Mutating a Minibinder Against an Ignicoccus hospitalis Phosphoesterase

The target is a PA-phosphatase-related phosphoesterase from Ignicoccus hospitalis.

Target sequence: MVSLAPFSTSVPCFKLPGLESVAFWISTTMNFFPFLLYTAILAYVRKDYKIVLEGLALNAFVLVLKYSFHTPRPEGSGHLTPGYPSGHTARAFWLALELEGVWRYPMLTYAALVAWSRVQLCAHYPLDVVGGALSALAFRDLWEVLLERVGALRGQRA

Starting binder sequence: SEEEFEEFVEALFEEVHEMFEYQERFVAKLKKLLGADNDITEIFEVLFKSEKKAFLKFEKLYRKLQ

Here is the predicted structure of the unmutated complex.
């Protein structure tokens, strides 16, 4: 394929001294399986199991984006999957946006900490975590479009 | 420092705008290959437009606070 360097990653990851363990534990709270647990609990509480499907679709779409852009990760990250966008960041922000009322604000704050943790561990460039947050926001809009399309295809108009 | 933070933010915002330009070229390629009415093309276009809208809103807020 002719095209090419996808986009710049000139802004590097960075580490604050003494915070590696904190970053590791924050990141692990948003590994895929804990994320599924939180999503399942939320679906149970709201009695709306489509939330689980939406959460799984988010992760699948992040993988589609990763391999569509195929960007590098910081040197020495140890991960084999492409960098942009950050899956952990997307999960954290998506969960924050799914929460309502007073809980949304603390969860957005925690999602920002998850984003920081990926940069602190040099698992991702800062651009990747920005992309993760943006993907989560945009995926909620995309999900509404997909649901509308499914409704139209079922022919409920007649 | 405060100066280093500002330089970091400006560099990162520039990278984000470069990413939007790449995404627009990506969608243009999909339109050419699959057609503008194709479901795959629409999915990526909706996603990328939503991302850009959200970020421009954030950037505007950041500029007000400076």

Nothing here is measured in a lab: the structures are predicted, and each effect is judged by how the prediction scores the interface.

1. The starting binder is the first template, the design against which a mutant is compared. We change glutamate 42 to histidine, in the binder's second helix, where Glu42 forms a salt bridge with the target's Arg149. The modelled interaction is about as strong as before, and the template stays. His42 finds no lasting partner, so the salt bridge appears dispensable.

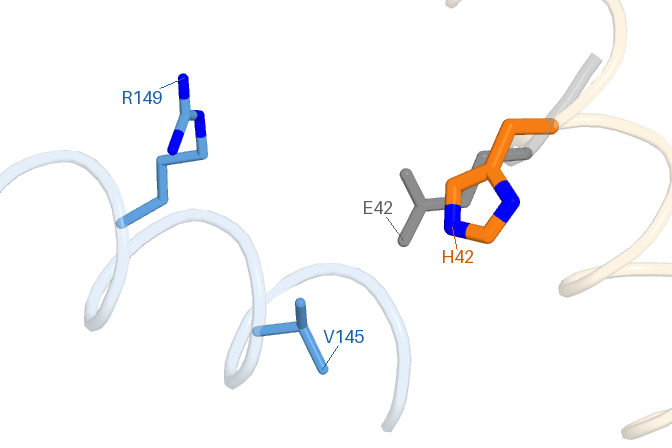
Glutamate 42 to histidine near target Val145 and Arg149, with the old side chain gray, the new one orange and target residues blue. Throughout, dashed lines are the polar contacts of just the one model drawn; the discussion ignores those that don't recur across predictions.

2. Further along that helix, we change alanine 54 to histidine. Ala54 only grazes the target's Leu134 and Leu137. The modelled interaction gets stronger, and this mutant becomes the template. His54 rests against Leu137 and hydrogen-bonds to the target's Asp141. Its ring probably helps by offering both a flat face for packing and a polar edge for the carboxylate.

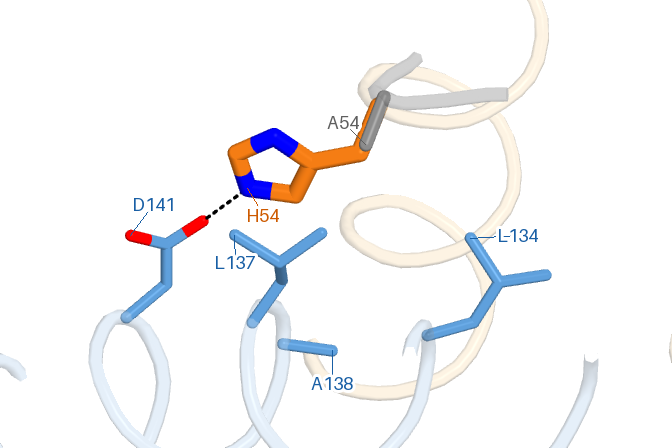
Alanine 54 to histidine, with target Leu134, Leu137, Ala138 and Asp141.

3. In the first helix, Phe26 lies against the target's Ser68, and the change is phenylalanine 26 to tyrosine. The score is essentially unmoved, so Phe26 stays. Tyr26 keeps the packing and adds a hydrogen bond to Ser68. That bond may simply replace ones that both hydroxyls could make with water.

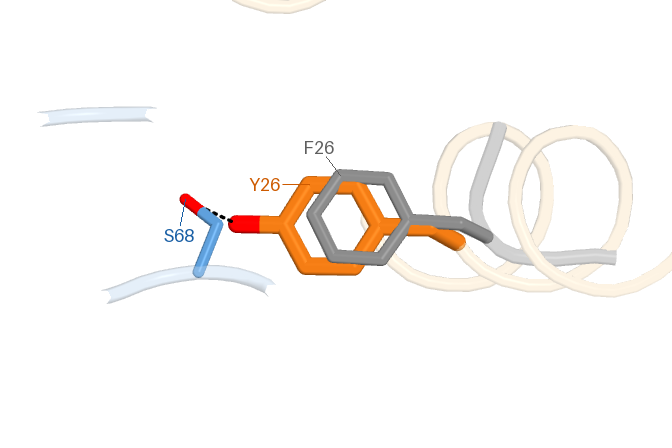
Phenylalanine 26 to tyrosine beside target Ser68.

4. This mutant combines phenylalanine 20 to valine, glutamate 42 to tyrosine, serine 50 to lysine and histidine 54 to phenylalanine. On the target, Phe20 touches Leu134, Glu42 pairs with Arg149, and Ser50 and His54 hydrogen-bond to Asp141 while lying against Ala138 and Leu137 respectively. The mutant is inferior by the score and is dropped. Tyr42 meets Val145 and Arg149, and Lys50 forms a salt bridge with Asp141. However, Val20 loses Leu134, and Phe54, though packed against Leu137 and Ala138, cannot hydrogen-bond. Either loss could outweigh the new contacts.

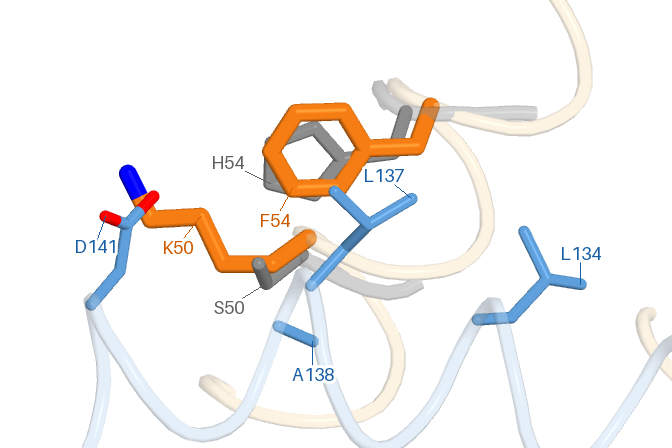
Histidine 54 to phenylalanine and serine 50 to lysine, with target Leu134, Leu137, Ala138 and Asp141.

5. We change valine 16 to tyrosine in the first helix, where Val16 lightly brushes the target's Leu127 and Val130. The modelled interaction gets much weaker, and we keep the template. No reliable binding arrangement emerges, so there are no new contacts to read. Possibly the gap beside the valine is too small for an aromatic ring.

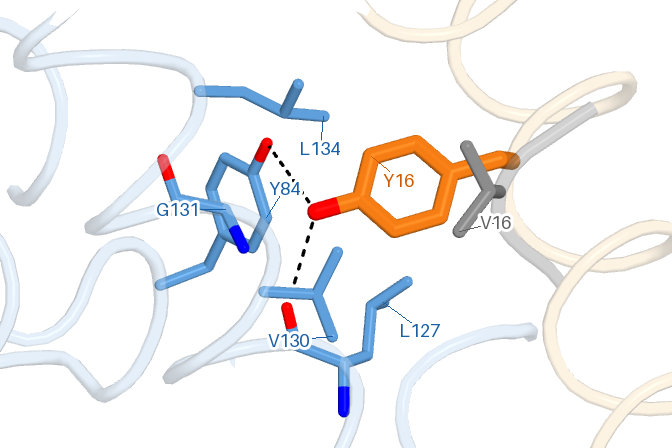
Valine 16 to tyrosine among target Tyr84, Leu127, Val130, Gly131 and Leu134.

6. Leu47, in the second helix, touches the target's Leu65 and Ala138. Changing leucine 47 to threonine leaves the score about level, and the template stands. Thr47 touches the target's Phe61 instead, while the binder's Glu51 loses contact with Ala138. The site does not seem to require leucine's full bulk.

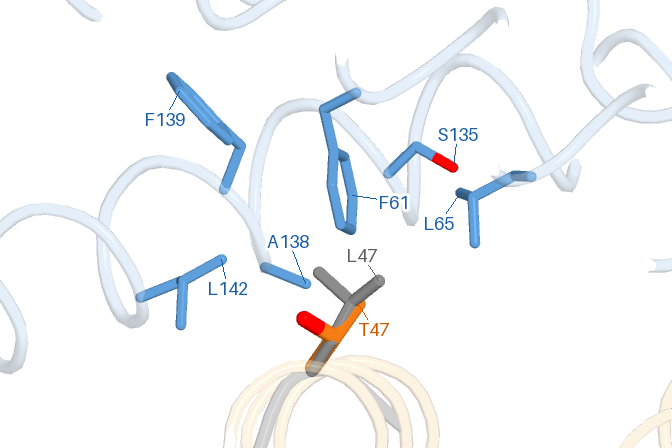
Leucine 47 to threonine, with target residues including Phe61, Leu65 and Ala138.

7. Here we combine leucine 12 to phenylalanine, glutamate 15 to glutamine, arginine 25 to lysine and phenylalanine 44 to glutamine. Leu12 sits against the target's Pro126, Leu127 and Val130. Glu15 lies along the target's Ser8 to Val11 loop and Leu127, hydrogen-bonding to the Ser10 side chain and the backbone of Ser10 and Val11. Arg25 skims the target's Pro6, and Phe44 touches its Leu65. By the score the mutant is far inferior, and it is discarded. The model cannot place it with confidence. Crowding at position 12, lost charge at 15 and lost hydrophobic packing at 44 are all plausible causes.

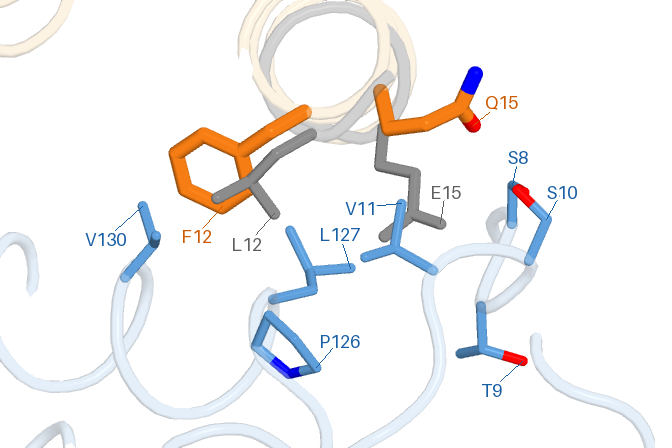
Glutamate 15 to glutamine and leucine 12 to phenylalanine, overlaid on the template's pose, with target Ser8 to Val11, Pro126, Leu127 and Val130.

8. Now we change arginine 25 to lysine alone, at the position that skims the target's Pro6. The modelled interaction holds steady, and Arg25 is retained. Lys25 keeps the positive charge and makes no persistent target contact. This suggests that the trouble in mutant 7 comes from its other changes.

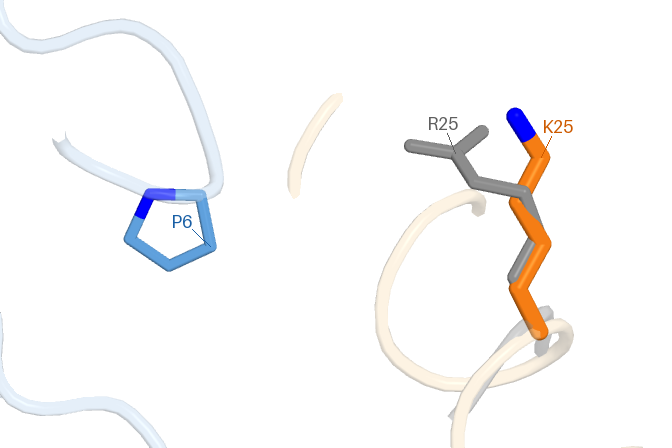
Arginine 25 to lysine near target Pro6.

9. The changes are glutamate 15 to proline, tyrosine 22 to asparagine, phenylalanine 44 to threonine and serine 50 to arginine. On the target, Glu15 holds the backbone of Ser10 and Val11, Tyr22 covers Pro6, Phe7 and Phe69, Phe44 meets Leu65, and Ser50 bonds to Asp141. The modelled interaction gets far weaker, so none is kept. The binder's placement is too uncertain to assign contacts. Proline tends to disrupt a helix and cannot replace the carboxylate, but the loss of aromatic packing or the bulk of Arg50 could also matter.

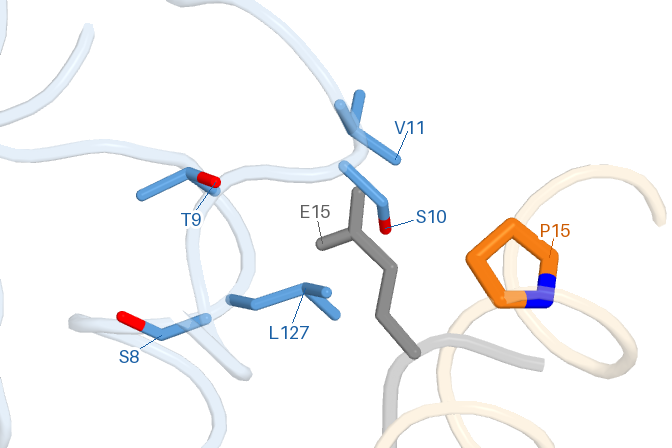
Glutamate 15 to proline, with target Ser8, Thr9, Ser10, Val11 and Leu127.

10. Met19, in the first helix, lies against the target's Phe7 and Tyr84. We change methionine 19 to glutamine. The result is far inferior by the score, and the template stays. Gln19 keeps Phe7 but loses Tyr84, and the binder's Glu15 slips off the target's Thr9. Glutamine is close to methionine in size, so the likely problem is a polar amide in aromatic surroundings.

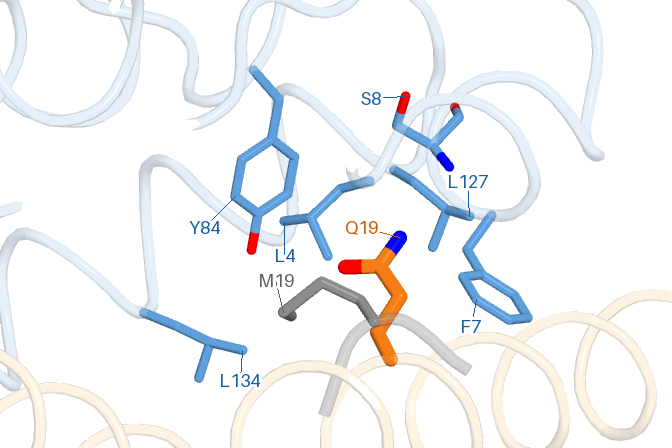
Methionine 19 to glutamine, with target residues including Phe7, Tyr84 and Leu127.

11. At the same site beside the target's Phe7 and Tyr84, we change methionine 19 to asparagine. The modelled interaction gets weaker, though less sharply, and Met19 remains. Asn19 touches Phe7 and hydrogen-bonds to Tyr84, while the binder's Val16 gains contact with the target's Val130. These may partly offset the cost of an amide, but the site still seems to prefer a nonpolar chain.

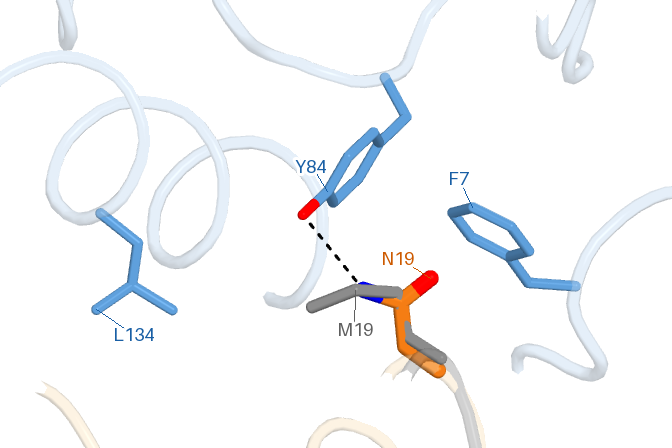
Methionine 19 to asparagine, with target Phe7, Tyr84 and Leu134.

12. In the second helix we change valine 46 to phenylalanine. Val46 touches the target's Leu142. This mutant is superior by the score and takes over as the template. Phe46 spreads across the target's Asp141, Leu142 and Val145, probably covering surface that valine is too short to reach. Elsewhere, the binder's Phe26 picks up the target's Val2, and Ser50 stops packing against Asp141.

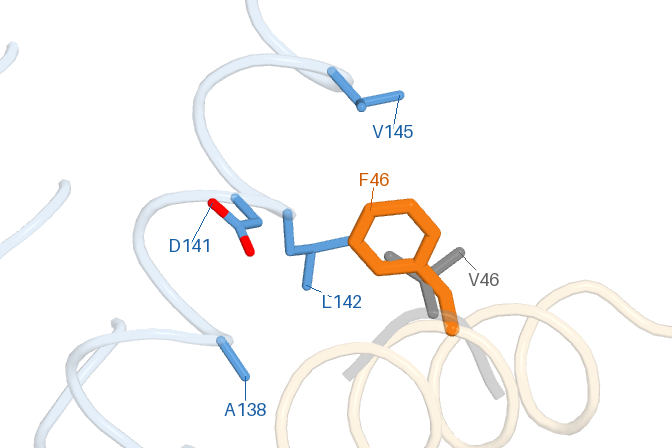
Valine 46 to phenylalanine, with target Ala138, Asp141, Leu142 and Val145.

13. Lys57, also in the second helix, has no regular contact with the target. With lysine 57 to arginine, the modelled interaction is practically unchanged, and the template stays. Arg57 finds no partner either, as might be expected of a like-for-like change outside the interface. The contact between the binder's Phe26 and the target's Val2 disappears without evident cost.

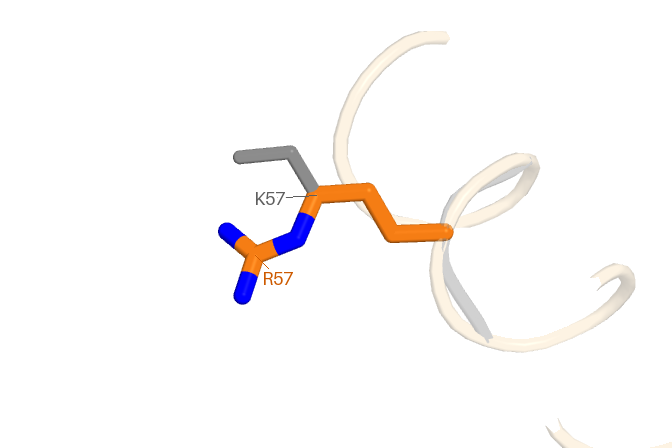
Lysine 57 to arginine, with no target residue close enough to draw.

14. This mutant carries glutamate 21 to aspartate, lysine 29 to methionine, leucine 47 to threonine and glutamate 51 to methionine. Glu21 has no stable target contact. On the target, Lys29 touches Met1, Leu47 now touches Phe61, Ala138 and Leu142, and Glu51 lies against Leu134 and hydrogen-bonds to Ser135. The modelled interaction gets stronger, and all these changes enter the template. Asp21 remains free, Met29 meets the target's Val2, Thr47 keeps Phe61, and Met51 keeps Leu134 without the hydrogen bond. The first helix's contacts also shift: Glu15 and Glu18 gain Phe7 and Met19 gains Leu127, while Leu12 loses Leu127, Tyr22 loses Pro6, and Glu15 loses its bond to the Ser10 side chain. Replacing charges with methionines beside nonpolar residues may help, but no single change can be credited.

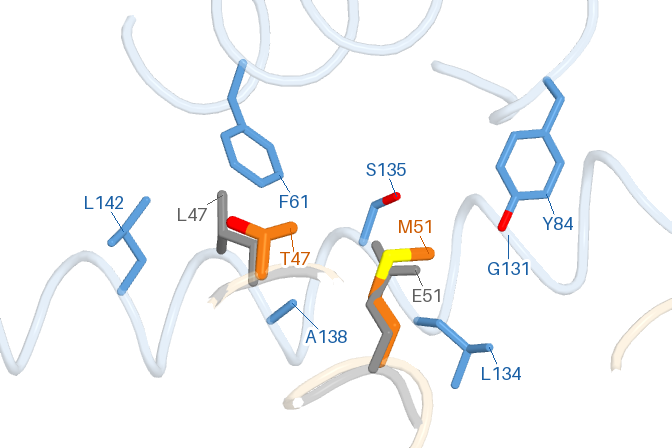
Glutamate 51 to methionine and leucine 47 to threonine, with target residues including Phe61, Leu134, Ser135 and Ala138.

15. In the first helix we combine glutamate 15 to phenylalanine, arginine 25 to lysine, phenylalanine 26 to tryptophan and leucine 33 to phenylalanine. On the target, Glu15 bonds to the backbone of Ser10 and Val11, Arg25 grazes Leu4, Phe26 touches Leu4, Ser68 and Phe69, and Leu33 touches Met1. The mutant is far inferior by the score and is set aside. Trp26 trades Leu4 for Met1, and Lys25 and Phe33 hold no contact. Phe15 touches Ser10, Val11 and Leu127 but cannot make the backbone bonds, and the binder's Phe8 and Leu12 both lose the target's Pro126. Losing Glu15 is a likely cause, although it is not isolated.

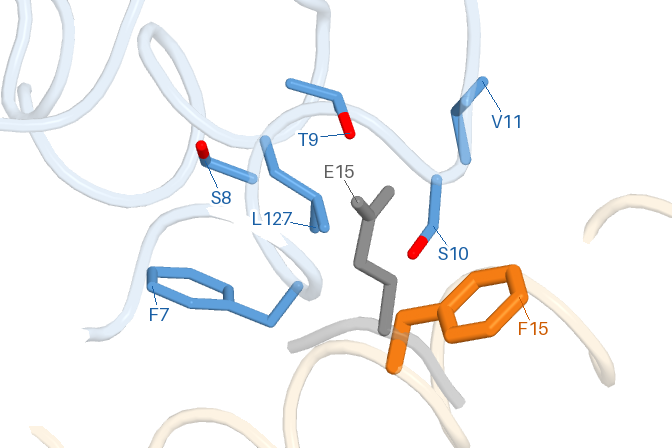
Glutamate 15 to phenylalanine, with target Phe7 to Val11 and Leu127.

16. We change phenylalanine 26 to leucine, where the ring touches the target's Leu4, Ser68 and Phe69. The score shows no real difference, and the template is retained. Leu26 keeps Ser68 and Phe69, while the binder's Met19, Phe44 and Met51 gain the target's Phe69, Ser68 and Tyr84 respectively. Taken with mutant 3, this suggests that position 26 accepts varied hydrophobic shapes.

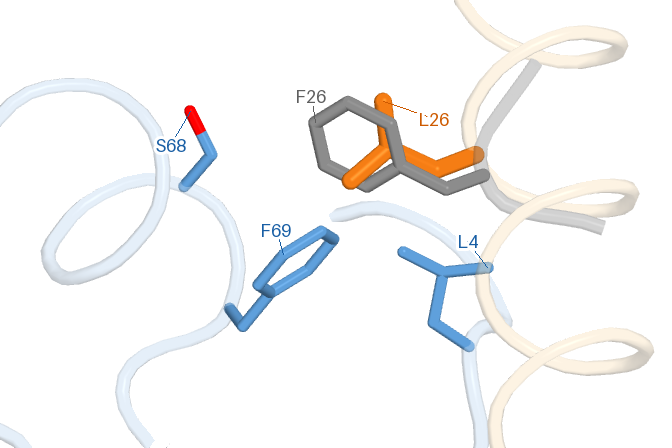
Phenylalanine 26 to leucine, with target Leu4, Ser68 and Phe69.

17. The changes are alanine 11 to valine, leucine 33 to isoleucine, isoleucine 43 to tryptophan and threonine 47 to tryptophan. Ala11 grazes the target's Val11, and the others touch its Met1, Leu142 and Phe61 respectively. The modelled interaction gets weaker, and the mutant is not kept. The new valine packs against the target's Val11, and Ile33 loses Met1. Trp43 reaches Phe61, Leu142 and Leu146, and Trp47 reaches Phe61, Leu65, Ser135, Ala138 and Phe139, bonding to the Ser135 backbone. Yet the binder's Glu15 loses Leu127 and its Phe55 loses Val130. The large rings may lever the binder out of its fit elsewhere.

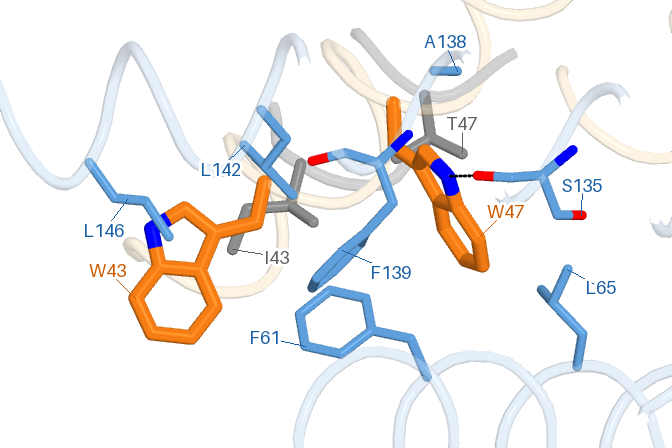
Threonine 47 to tryptophan and isoleucine 43 to tryptophan, with target residues including Phe61, Leu65, Ser135, Phe139 and Leu146.

18. Leu12, early in the first helix, rests on the target's Pro126 and Val130. Changing leucine 12 to lysine makes the modelled interaction much weaker, so Leu12 stays. Lys12 merely brushes the target's Val11, and the binder's Phe8 loses the target's Val11, Phe14 and Pro126. A charge on this nonpolar patch probably loosens that whole end of the helix.

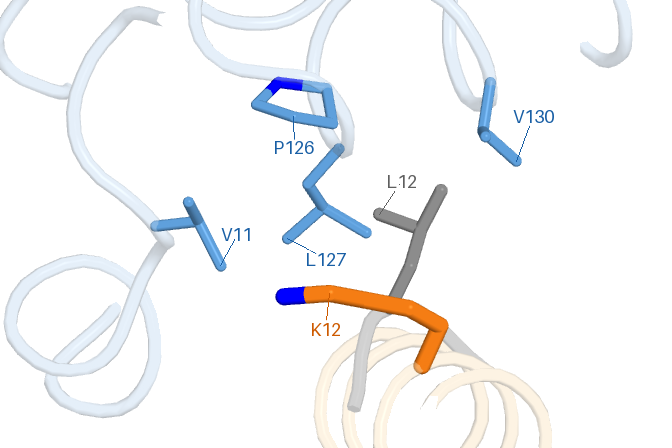
Leucine 12 to lysine, with target Val11, Pro126, Leu127 and Val130.

19. We change methionine 51 to valine in the second helix, where Met51 lies against the target's Leu134. By the score this mutant is far inferior, and the template holds. Val51 still touches Leu134, so the local contacts do not explain the drop. In the first helix, Leu12 regains the target's Leu127, but Glu15, Val16 and Met19 lose Phe7, Val130 and Leu127 respectively. Perhaps a short, branched chain seats the helices less well than the longer methionine or glutamate.

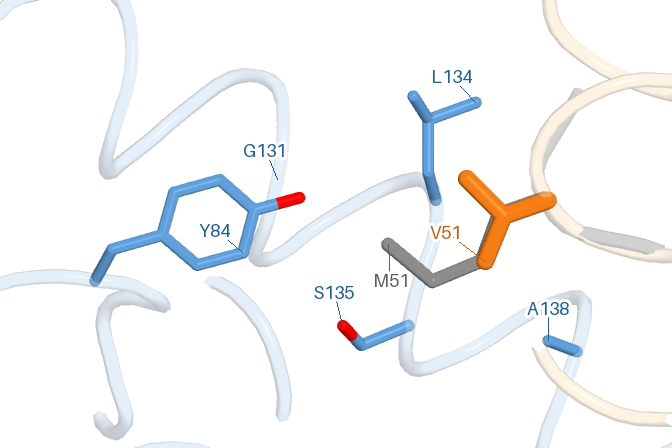
Methionine 51 to valine, with target Tyr84, Gly131, Leu134, Ser135 and Ala138.

The best design is mutant 14, which carries His54 and Phe46 from earlier templates along with Asp21, Met29, Thr47 and Met51. It is far superior to the starting binder by the score, and its interface is predicted with confidence.

Final binder sequence: SEEEFEEFVEALFEEVHEMFDYQERFVAMLKKLLGADNDITEIFEFTFKSMKKHFLKFEKLYRKLQ

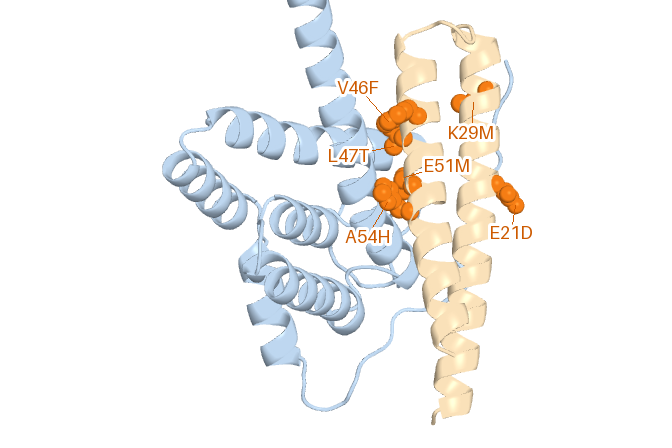
The final complex, with the target pale blue, the binder pale orange and the side chains that differ from the start as orange spheres.

The predictions favor a largely nonpolar binding face with a few well-placed polar groups. On the binder's first helix, they favor leucine at 12 against the target's Pro126 and Val130, a small side chain at 16, and methionine at 19 against the target's Phe7 and Tyr84. Glu15 appears to anchor the backbone of the target's Ser10 and Val11, although it is only ever replaced alongside other changes. The binder's Phe8, Phe20 and Tyr22 add aromatic packing whose separate worth is untested.

On the second helix, the predictions favor phenylalanine at 46 over the target's Leu142 and Val145, a long, flexible chain such as methionine at 51 beside its Leu134, and histidine at 54 to reach both its Leu137 and Asp141. Binder positions 25, 26, 42, 47 and 57 each tolerate the single changes tried.

The predictions argue against a charge at binder position 12, a bulky ring at 16, an amide at 19 and valine at 51. Less certainly, they argue against removing Glu15 or installing tryptophans at both 43 and 47. An added hydrogen bond or extra packing does not by itself ensure a stronger modelled interaction, especially when contacts elsewhere are lost.